The target was a protein from the Saliceae, the willows and poplars, containing a bifunctional inhibitor/plant lipid transfer protein/seed storage helical domain. The sequence used, possibly one domain of the full protein, was: MARIVGFLILAISAQAMAKFDVDPHQCQVIFDNFPYCMDFLIGSNDWPSSQCCQRVYDFNALAEHGMGPRAICECIEIIIRTIPMKLRADRISDLPVRCNTHLSFPISEYMDCSSIN

The binder was a nanobody, which began as: QVQLQESGGGLVQAGGSLRLSCAASGHTSDLYEMGWFRQAPGKEREFVGAILWRLGYASYADSVKDRFTISRDNAKNTVYLEMNNLKPEDTAVYYCAAAVRHVKSISPPGEYDYWGQGTQVTVSS

Backbone model:
């Protein structure tokens, strides 16, 4: 899952990437790691794996003193736009609760990162 | 408990290069982030850079970002600081720091639980 998602995203045209501020090479860390949470977020598993929860912690750190929340948001939006799987809003709300943490980065069923500073 | 051991410090002429290592031992299974700090005599300890352990994403202080590179070797539980184009103002004791985080643990990013003893870097003009 994670490796296949990363390869598919790298096939995105330069034209599609022009709408985003983030350099697509900066997204590689998100592309490689966000998919660990996809099984939970699309409803295939009832609980986030320990690997997923570890990535939530890492993405919080990236948002707070690394890439920043807008860059992470744009990388996730690219994933959502290119993959035929839909995130469930109830699973997005449950993710921080089930991982016993918070979210410092934006994620929603329909990402629009243009309003994030 | 985690123990950190820095190595690789020494004397180098301005414009030269040096590579520091920091080996972590003990209960390292939940390594989360490793950082480098430095302290010149009479000054406060200064952030140099950090790396997120699992992701391999490194960030740097503005004063060093074009000259220093942080990397890690997960198999050896070791982080490296490659310092290039060294300047006399880089002279300091360099400290390695580590944060560990269990999946159920919540703490602010950038806080470090464990510190090494430091290694002296001296850059002569």
């Amino acid at each position: 899952m994670a490796r296949i998602v990363g390869f598919l995203i790298l096939a995105i045209s330069a034209q599609a990437m022009a709408k985003f501020d983030v350099d697509p090479h900066q997204c590689q860390v998100i592309f490689d790691n966000f998919p660990y949470c996809m099984d939970f977020l699309i409803g295939s598993n009832d609980w986030p794996s320990s690997q997923c929860c570890q990535r939530v912690y890492d993405f919080n750190a990236l948002a707070e003193h690394g890439m920043g929340p807008r860059a992470i948001c744009e990388c996730i939006e690219i994933i959502i736009r290119t993959i035929p799987m839909k995130l469930r809003a109830d699973r997005i709300s449950d993710l921080p609760v089930r991982c016993n943490t918070h979210l410092s980065f934006p994620i929603s069923e329909y990402m629009d990162c243009s309003s994030i500073n | 408990q985690v123990q950190l051991q820095e190595s690789g410090g020494g004397l180098v002429q301005a414009g030269g290069s040096l590579r520091l290592s920091c080996a972590a031992s003990g209960h390292t299974s939940d390594l989360y982030e490793m950082g480098w700090f430095r302290q010149a005599p009479g000054k406060e300890r200064e952030f140099v850079g950090a790396i997120l352990w699992r992701l391999g994403y490194a960030s740097y202080a503005d004063s060093v970002k074009d000259r220093f590179t942080i990397s890690r070797d997960n198999a050896k539980n070791t982080v490296y600081l490659e310092m290039n184009n060294l300047k006399p103002e880089d002279t300091a004791v360099y400290y390695c720091a580590a944060a560990v985080r269990h999946v159920k643990s919540i703490s602010p990013p950038g806080e470090y639980d464990y510190w090494g003893q430091g290694t002296q870097v001296t850059v002569s003009s």

Both chains are numbered sequentially, without an antibody numbering scheme. The site was a helical surface comprising target V29, N33 and much of the stretch from Q54 to M67. All structures and binding effects described here came from computation rather than experiment.

In the starting model, the nanobody's CDR2 loop laid L52, L55 and Y57 around target L62, while binder R54 formed a salt bridge with target D58. From CDR1, Y32 hydrogen-bonded to the backbone of target Y57, and E33 to target H65. In CDR3, R101 and P109 rested against target Y57 and H65, respectively. Each step made one mutation in the working design, the best binder up to that point.

The first step, I to T at position 106 in CDR3, gave a binder predicted to be about equivalent to the starting design. The isoleucine had made no stable contact. The smaller, polar threonine touched target H102, while binder R101 lost its contact with target Y57. This exchange brought no apparent advantage, and isoleucine was retained.

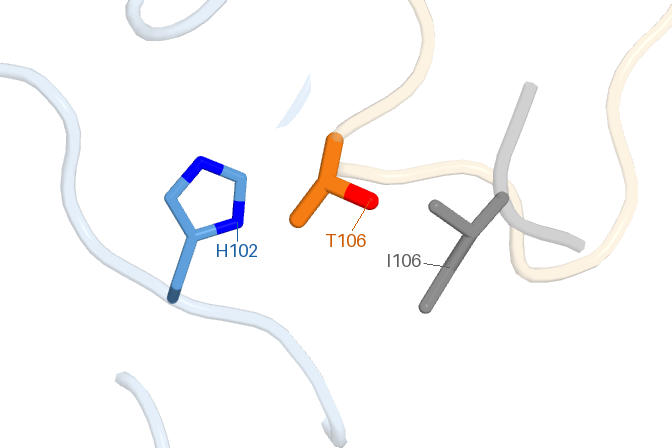
I to T at position 106 near target H102, with the old binder laid onto the new pose; in the close-ups the old side chain is gray, the new one orange and the target's residues blue. The close-ups each come from a single predicted structure, whose polar contacts are dashed; the text counts only contacts that most of the models share.

Changing L to R at position 55 in CDR2 seemed to hurt predicted binding. The leucine had sat among target V29, N33, D58, F59 and L62, whereas the arginine variant could not be placed reliably on the target. A long, charged side chain was probably ill suited to this largely nonpolar patch, even with an aspartate at its edge. Leucine stayed.

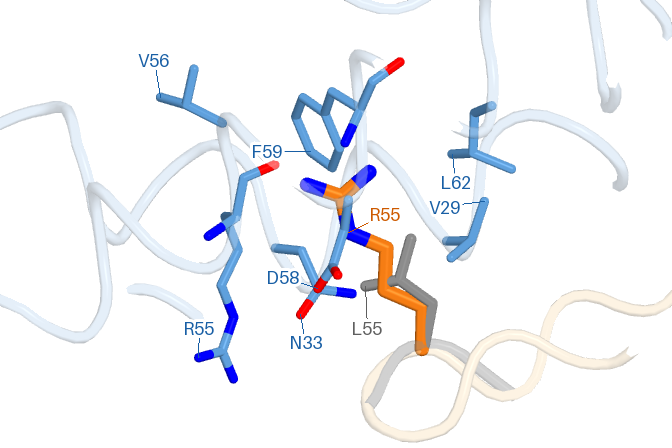
L to R at position 55, with the variant laid onto the earlier design's pose beside target V29, N33, R55, V56, D58, F59 and L62.

The next mutation, L to I at position 52 in CDR2, was expected to make the binder more potent. Isoleucine kept the leucine's contacts with target A61 and L62 and added D58. Binder R54 and S59 also gained hydrogen bonds to the backbone of target Q54 and H65, respectively. Since the two side chains are isomers, the benefit plausibly came from shape, with a branch nearer the backbone seating the loop better against the helix. This variant became the working design.

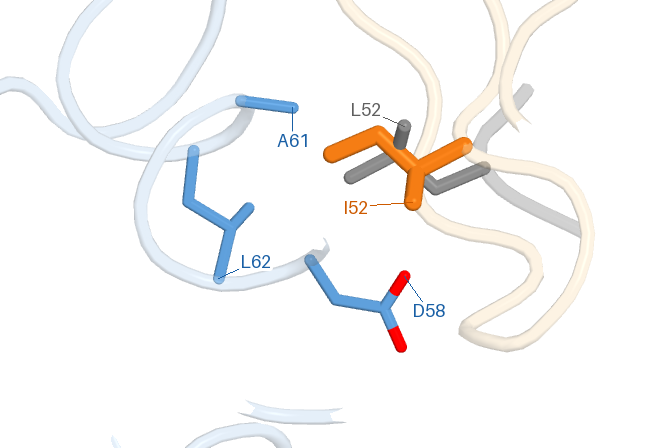
L to I at position 52, with target D58, A61 and L62.

Replacing P with R at position 108 in CDR3 produced a large gain in computed affinity. Neither side chain made a lasting contact with the target, so direct interactions did not explain the result. Elsewhere, binder H102 gained a hydrogen bond to target E64 and binder I106 settled against target H65, while binder Y32 lost its bond to the backbone of target Y57. Proline restricts the backbone, and its replacement may have let CDR3 lie more favorably. The mutation was carried forward.

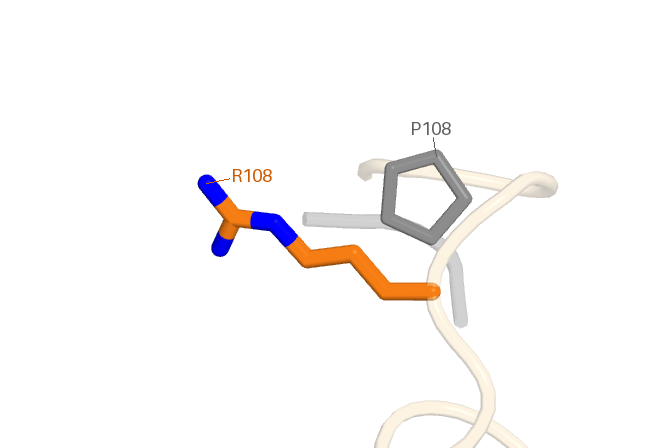
P to R at position 108, with the old binder laid onto the new pose and no target residue close enough to be drawn.

The substitution of I to W at position 52 appeared to hurt modelled binding severely. Isoleucine had fitted against target D58, A61 and L62, but with tryptophan no dependable binding arrangement emerged. The double ring was probably too bulky for a position so close to the helix, and isoleucine was kept.

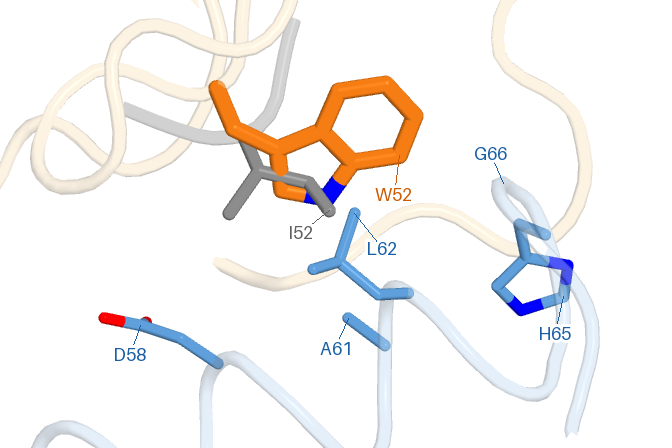
I to W at position 52, with target D58, A61, L62, H65 and G66.

Relative to the working design, Y to K at position 57 in CDR2 gave a much poorer predicted binder. The tyrosine had covered target L62, G66 and M67. Lysine touched V29 and L62 but left the other two uncovered. Binder R54 also lost contact with target R55, although binder H102 reached target N60. A narrow, charged chain was presumably a poor substitute for a flat ring on this surface, and the mutation was discarded.

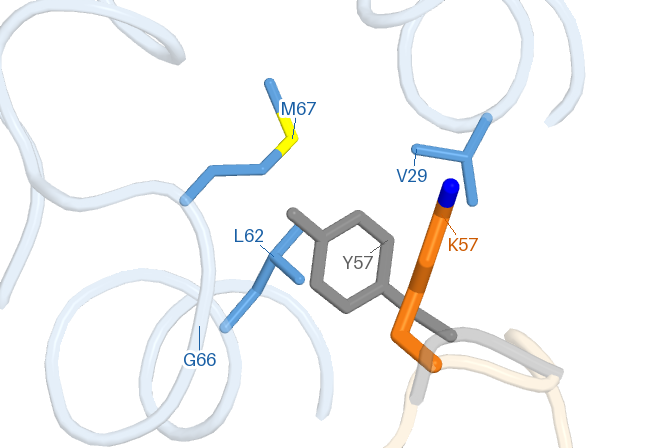
Y to K at position 57, with target V29, L62, G66 and M67.

Changing E to T at position 33 in CDR1 was strongly detrimental in the predictions. Glutamate had hydrogen-bonded to target H65, whereas threonine made no consistent contact, probably because it was too short to span the gap. Binder Y32 recovered its bond to the backbone of target Y57, but this evidently did not compensate. Glutamate remained.

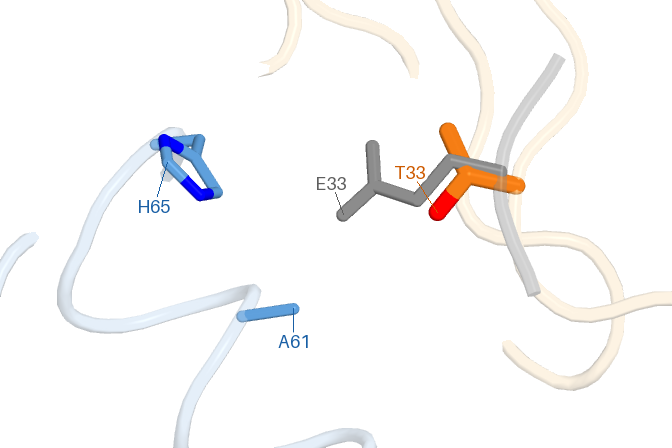
E to T at position 33, with target A61 and H65.

At the neighboring site, Y to E at position 32 was predicted to render the binder more potent. Both residues lay against target Y57, and the glutamate also brought a negative charge near target D58, which would ordinarily be unfavorable. Binder Y57 gained a contact with target V29, while binder H102 lost its hydrogen bond to target E64. These changes offered no clear explanation for the improvement. The variant became the working design.

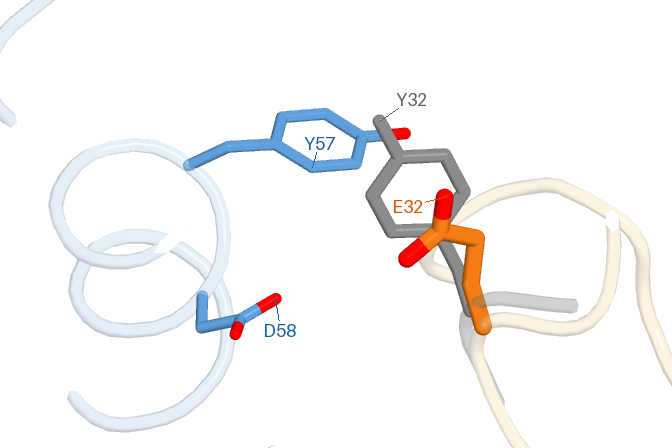
Y to E at position 32, with target Y57 and D58.

The variant carrying L to F at position 55 showed a large loss in computed affinity. Phenylalanine touched the same target residues as leucine: V29, N33, D58, F59 and L62. Around it, however, binder I52 lost contact with target H65, binder R54 with target R55, and binder Y57 with target V29. The larger, rigid ring may have propped CDR2 away from the surface. Together with the arginine result, this suggested that the position needed compactness as well as hydrophobicity, and leucine was retained.

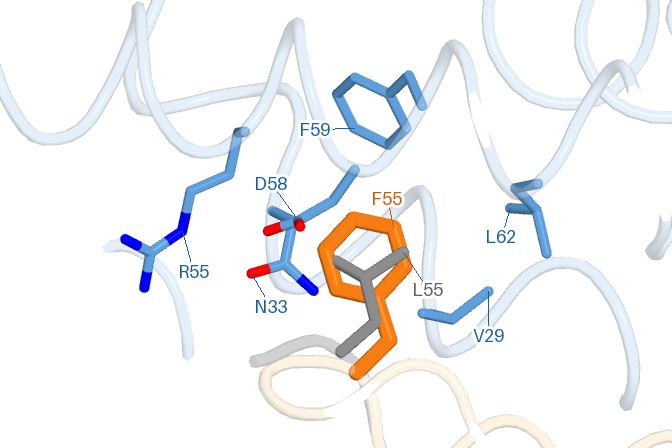
L to F at position 55, with target V29, N33, R55, D58, F59 and L62.

The mutation Y to K at position 57 was then repeated on the design carrying E32, and it seemed to hurt predicted binding greatly. Of the tyrosine's four target partners, V29, L62, G66 and M67, lysine kept only L62. Binder R54 again lost contact with target R55, and binder H102 lost a backbone hydrogen bond with target Y57. Lysine thus appeared unsuitable in both backgrounds, and tyrosine stayed.

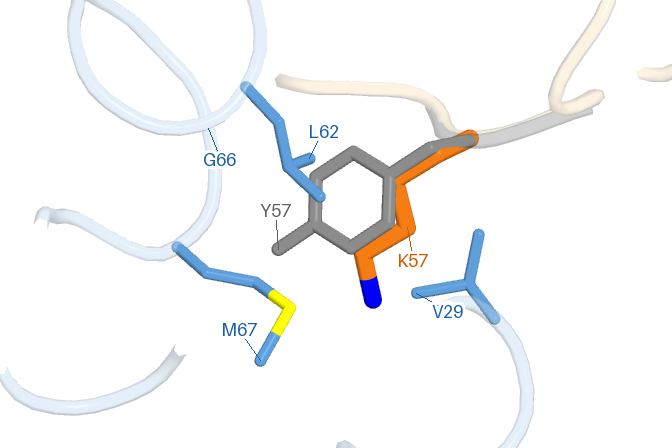
Y to K at position 57 in the design carrying E32, with target V29, L62, G66 and M67.

The next step, I to E at position 106, yielded a binder predicted to be roughly equivalent to the working design. Glutamate preserved the isoleucine's contact with target H65 and added a hydrogen bond to it. A bond of this kind may only repay the cost of drawing a charged group away from water. As with threonine earlier, the position appeared tolerant, and isoleucine was left in place.

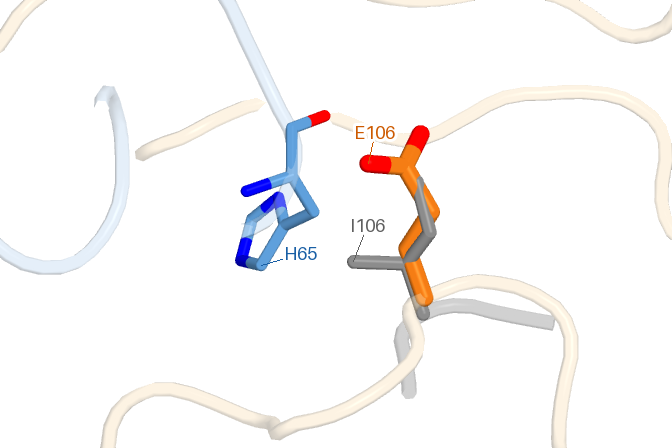
I to E at position 106, with target H65.

Changing K to N at position 104 in CDR3 seemed to do little to modelled binding. Lysine had only grazed target E64 and H65, and the shorter, neutral asparagine made no persistent contact. Any attraction between the lysine and target E64 was therefore probably minor. The working design was unchanged.

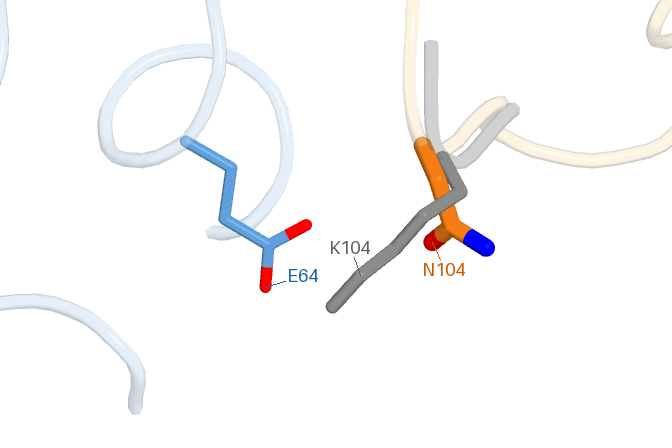
K to N at position 104, with target E64.

The substitution of Y to M at position 57 was expected to leave the binder less potent. Methionine retained the tyrosine's contacts with target V29, L62 and M67 but missed G66. Its nonpolar chain may explain why it fared less badly than lysine, although it apparently could not replace the broad face of the ring. It was not adopted.

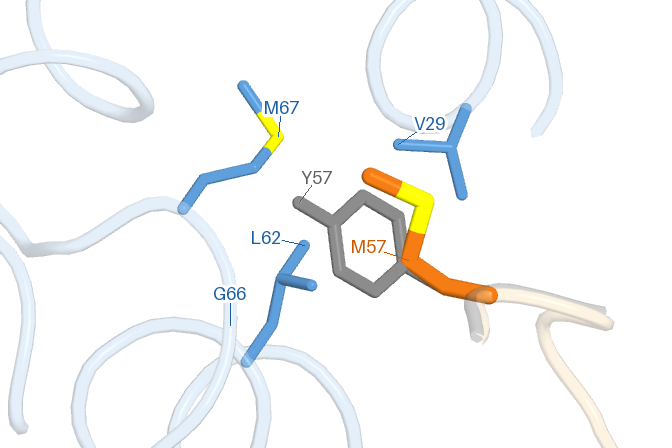
Y to M at position 57, with target V29, L62, G66 and M67.

Replacing I with N at position 52 brought a large loss in predicted affinity. Isoleucine had by then been touching target D58, A61, L62 and H65, of which asparagine kept only L62. The hydrogen bond from binder E33 to target H65 also disappeared. Binder H102 regained its bond to target E64, and two close approaches of like charges were relieved, without rescuing the variant. Asparagine is broadly similar to isoleucine in size, so its polarity was the likelier problem. Isoleucine was retained.

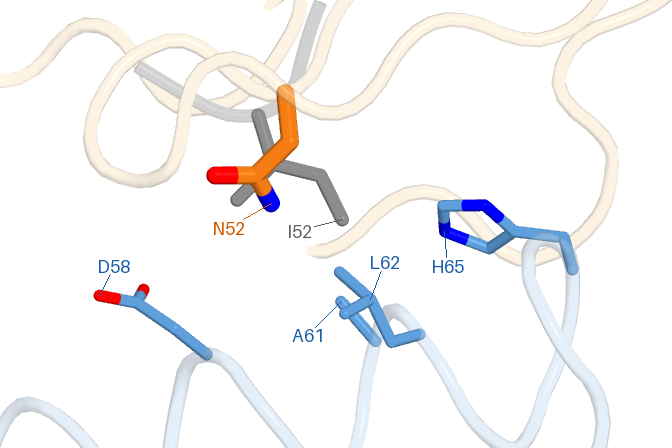
I to N at position 52, with target D58, A61, L62 and H65.

The mutation Y to I at position 57 appeared to hurt computed binding. Isoleucine touched target V29 and L62 but did not extend to G66 or M67. Binder I52, R54 and H102 each lost an interaction, although the latter two gained others, including hydrogen bonds to the backbone of target Q54 and to target E64, respectively. Every replacement for this tyrosine had lost the contact with G66, suggesting that the ring's reach and flatness mattered. Tyrosine stayed.

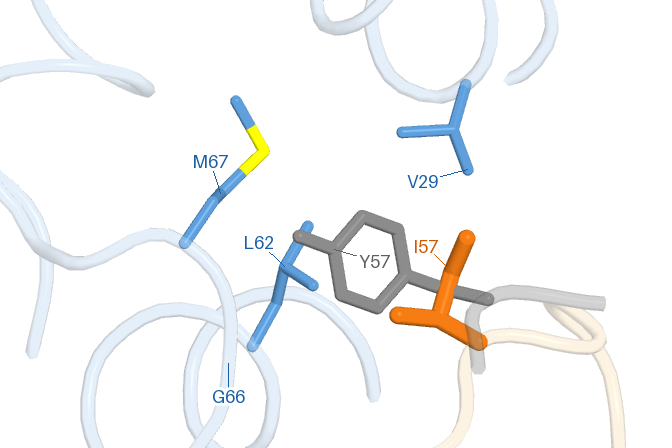
Y to I at position 57, with target V29, L62, G66 and M67.

Relative to the working design, V to L at position 103 in CDR3 gave a binder of about the same predicted strength. Valine had only brushed target H65, whereas the leucine variant formed a backbone hydrogen bond with it. Such a bond need not depend on the side chain, and it brought no evident benefit. Valine was kept.

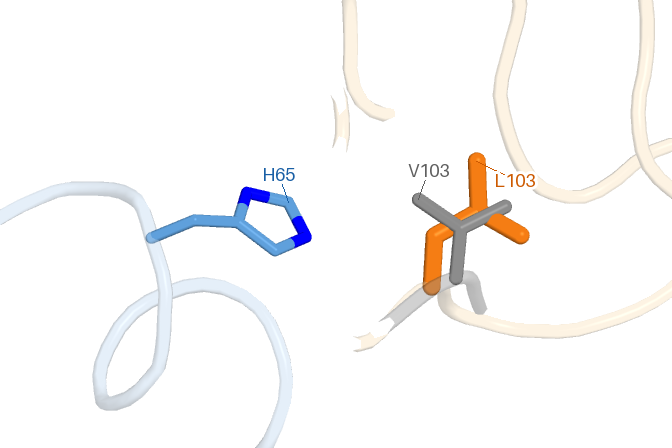
V to L at position 103, with target H65.

The best design overall therefore combined L to I at position 52, P to R at position 108 and Y to E at position 32. It was predicted to bind far better than the starting nanobody, and its interface was modelled with confidence. Its sequence was: QVQLQESGGGLVQAGGSLRLSCAASGHTSDLEEMGWFRQAPGKEREFVGAIIWRLGYASYADSVKDRFTISRDNAKNTVYLEMNNLKPEDTAVYYCAAAVRHVKSISRPGEYDYWGQGTQVTVSS

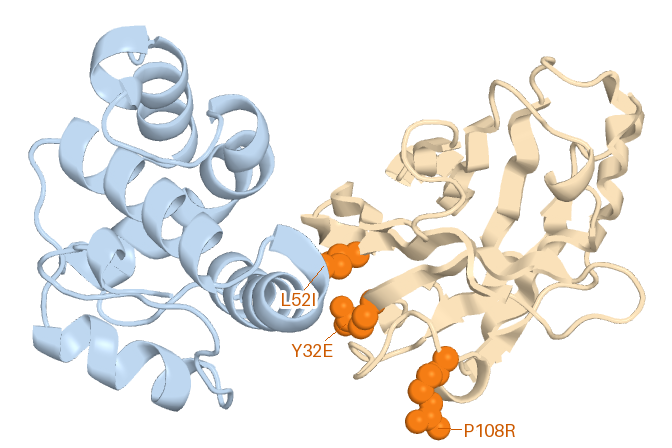
The whole final complex, with the target in pale blue, the binder in pale orange and the side chains that differ from the start as orange spheres.

Taken together, the predictions favored a closely fitted, hydrophobic CDR2 around target L62. They preferred isoleucine at binder position 52, against target A61, and leucine at 55, beside target V29 and F59. At 57 they preferred tyrosine, whose ring extended over target G66 and M67. Bulky aromatics at 52 or 55, nonaromatic replacements at 57, and polar or charged substitutions within this cluster were the changes to avoid.

Around that core, the predictions favored keeping glutamate at binder position 33, long enough to hydrogen-bond to target H65. Binder R54 and H102 both engaged target D58 in the final model, although neither was tested by mutation. Glutamate at 32 and arginine in place of proline at 108 were also favored, for reasons their own contacts did not reveal. Binder positions 103, 104 and 106 tolerated the substitutions tried, and additional hydrogen bonds there offered no predicted advantage.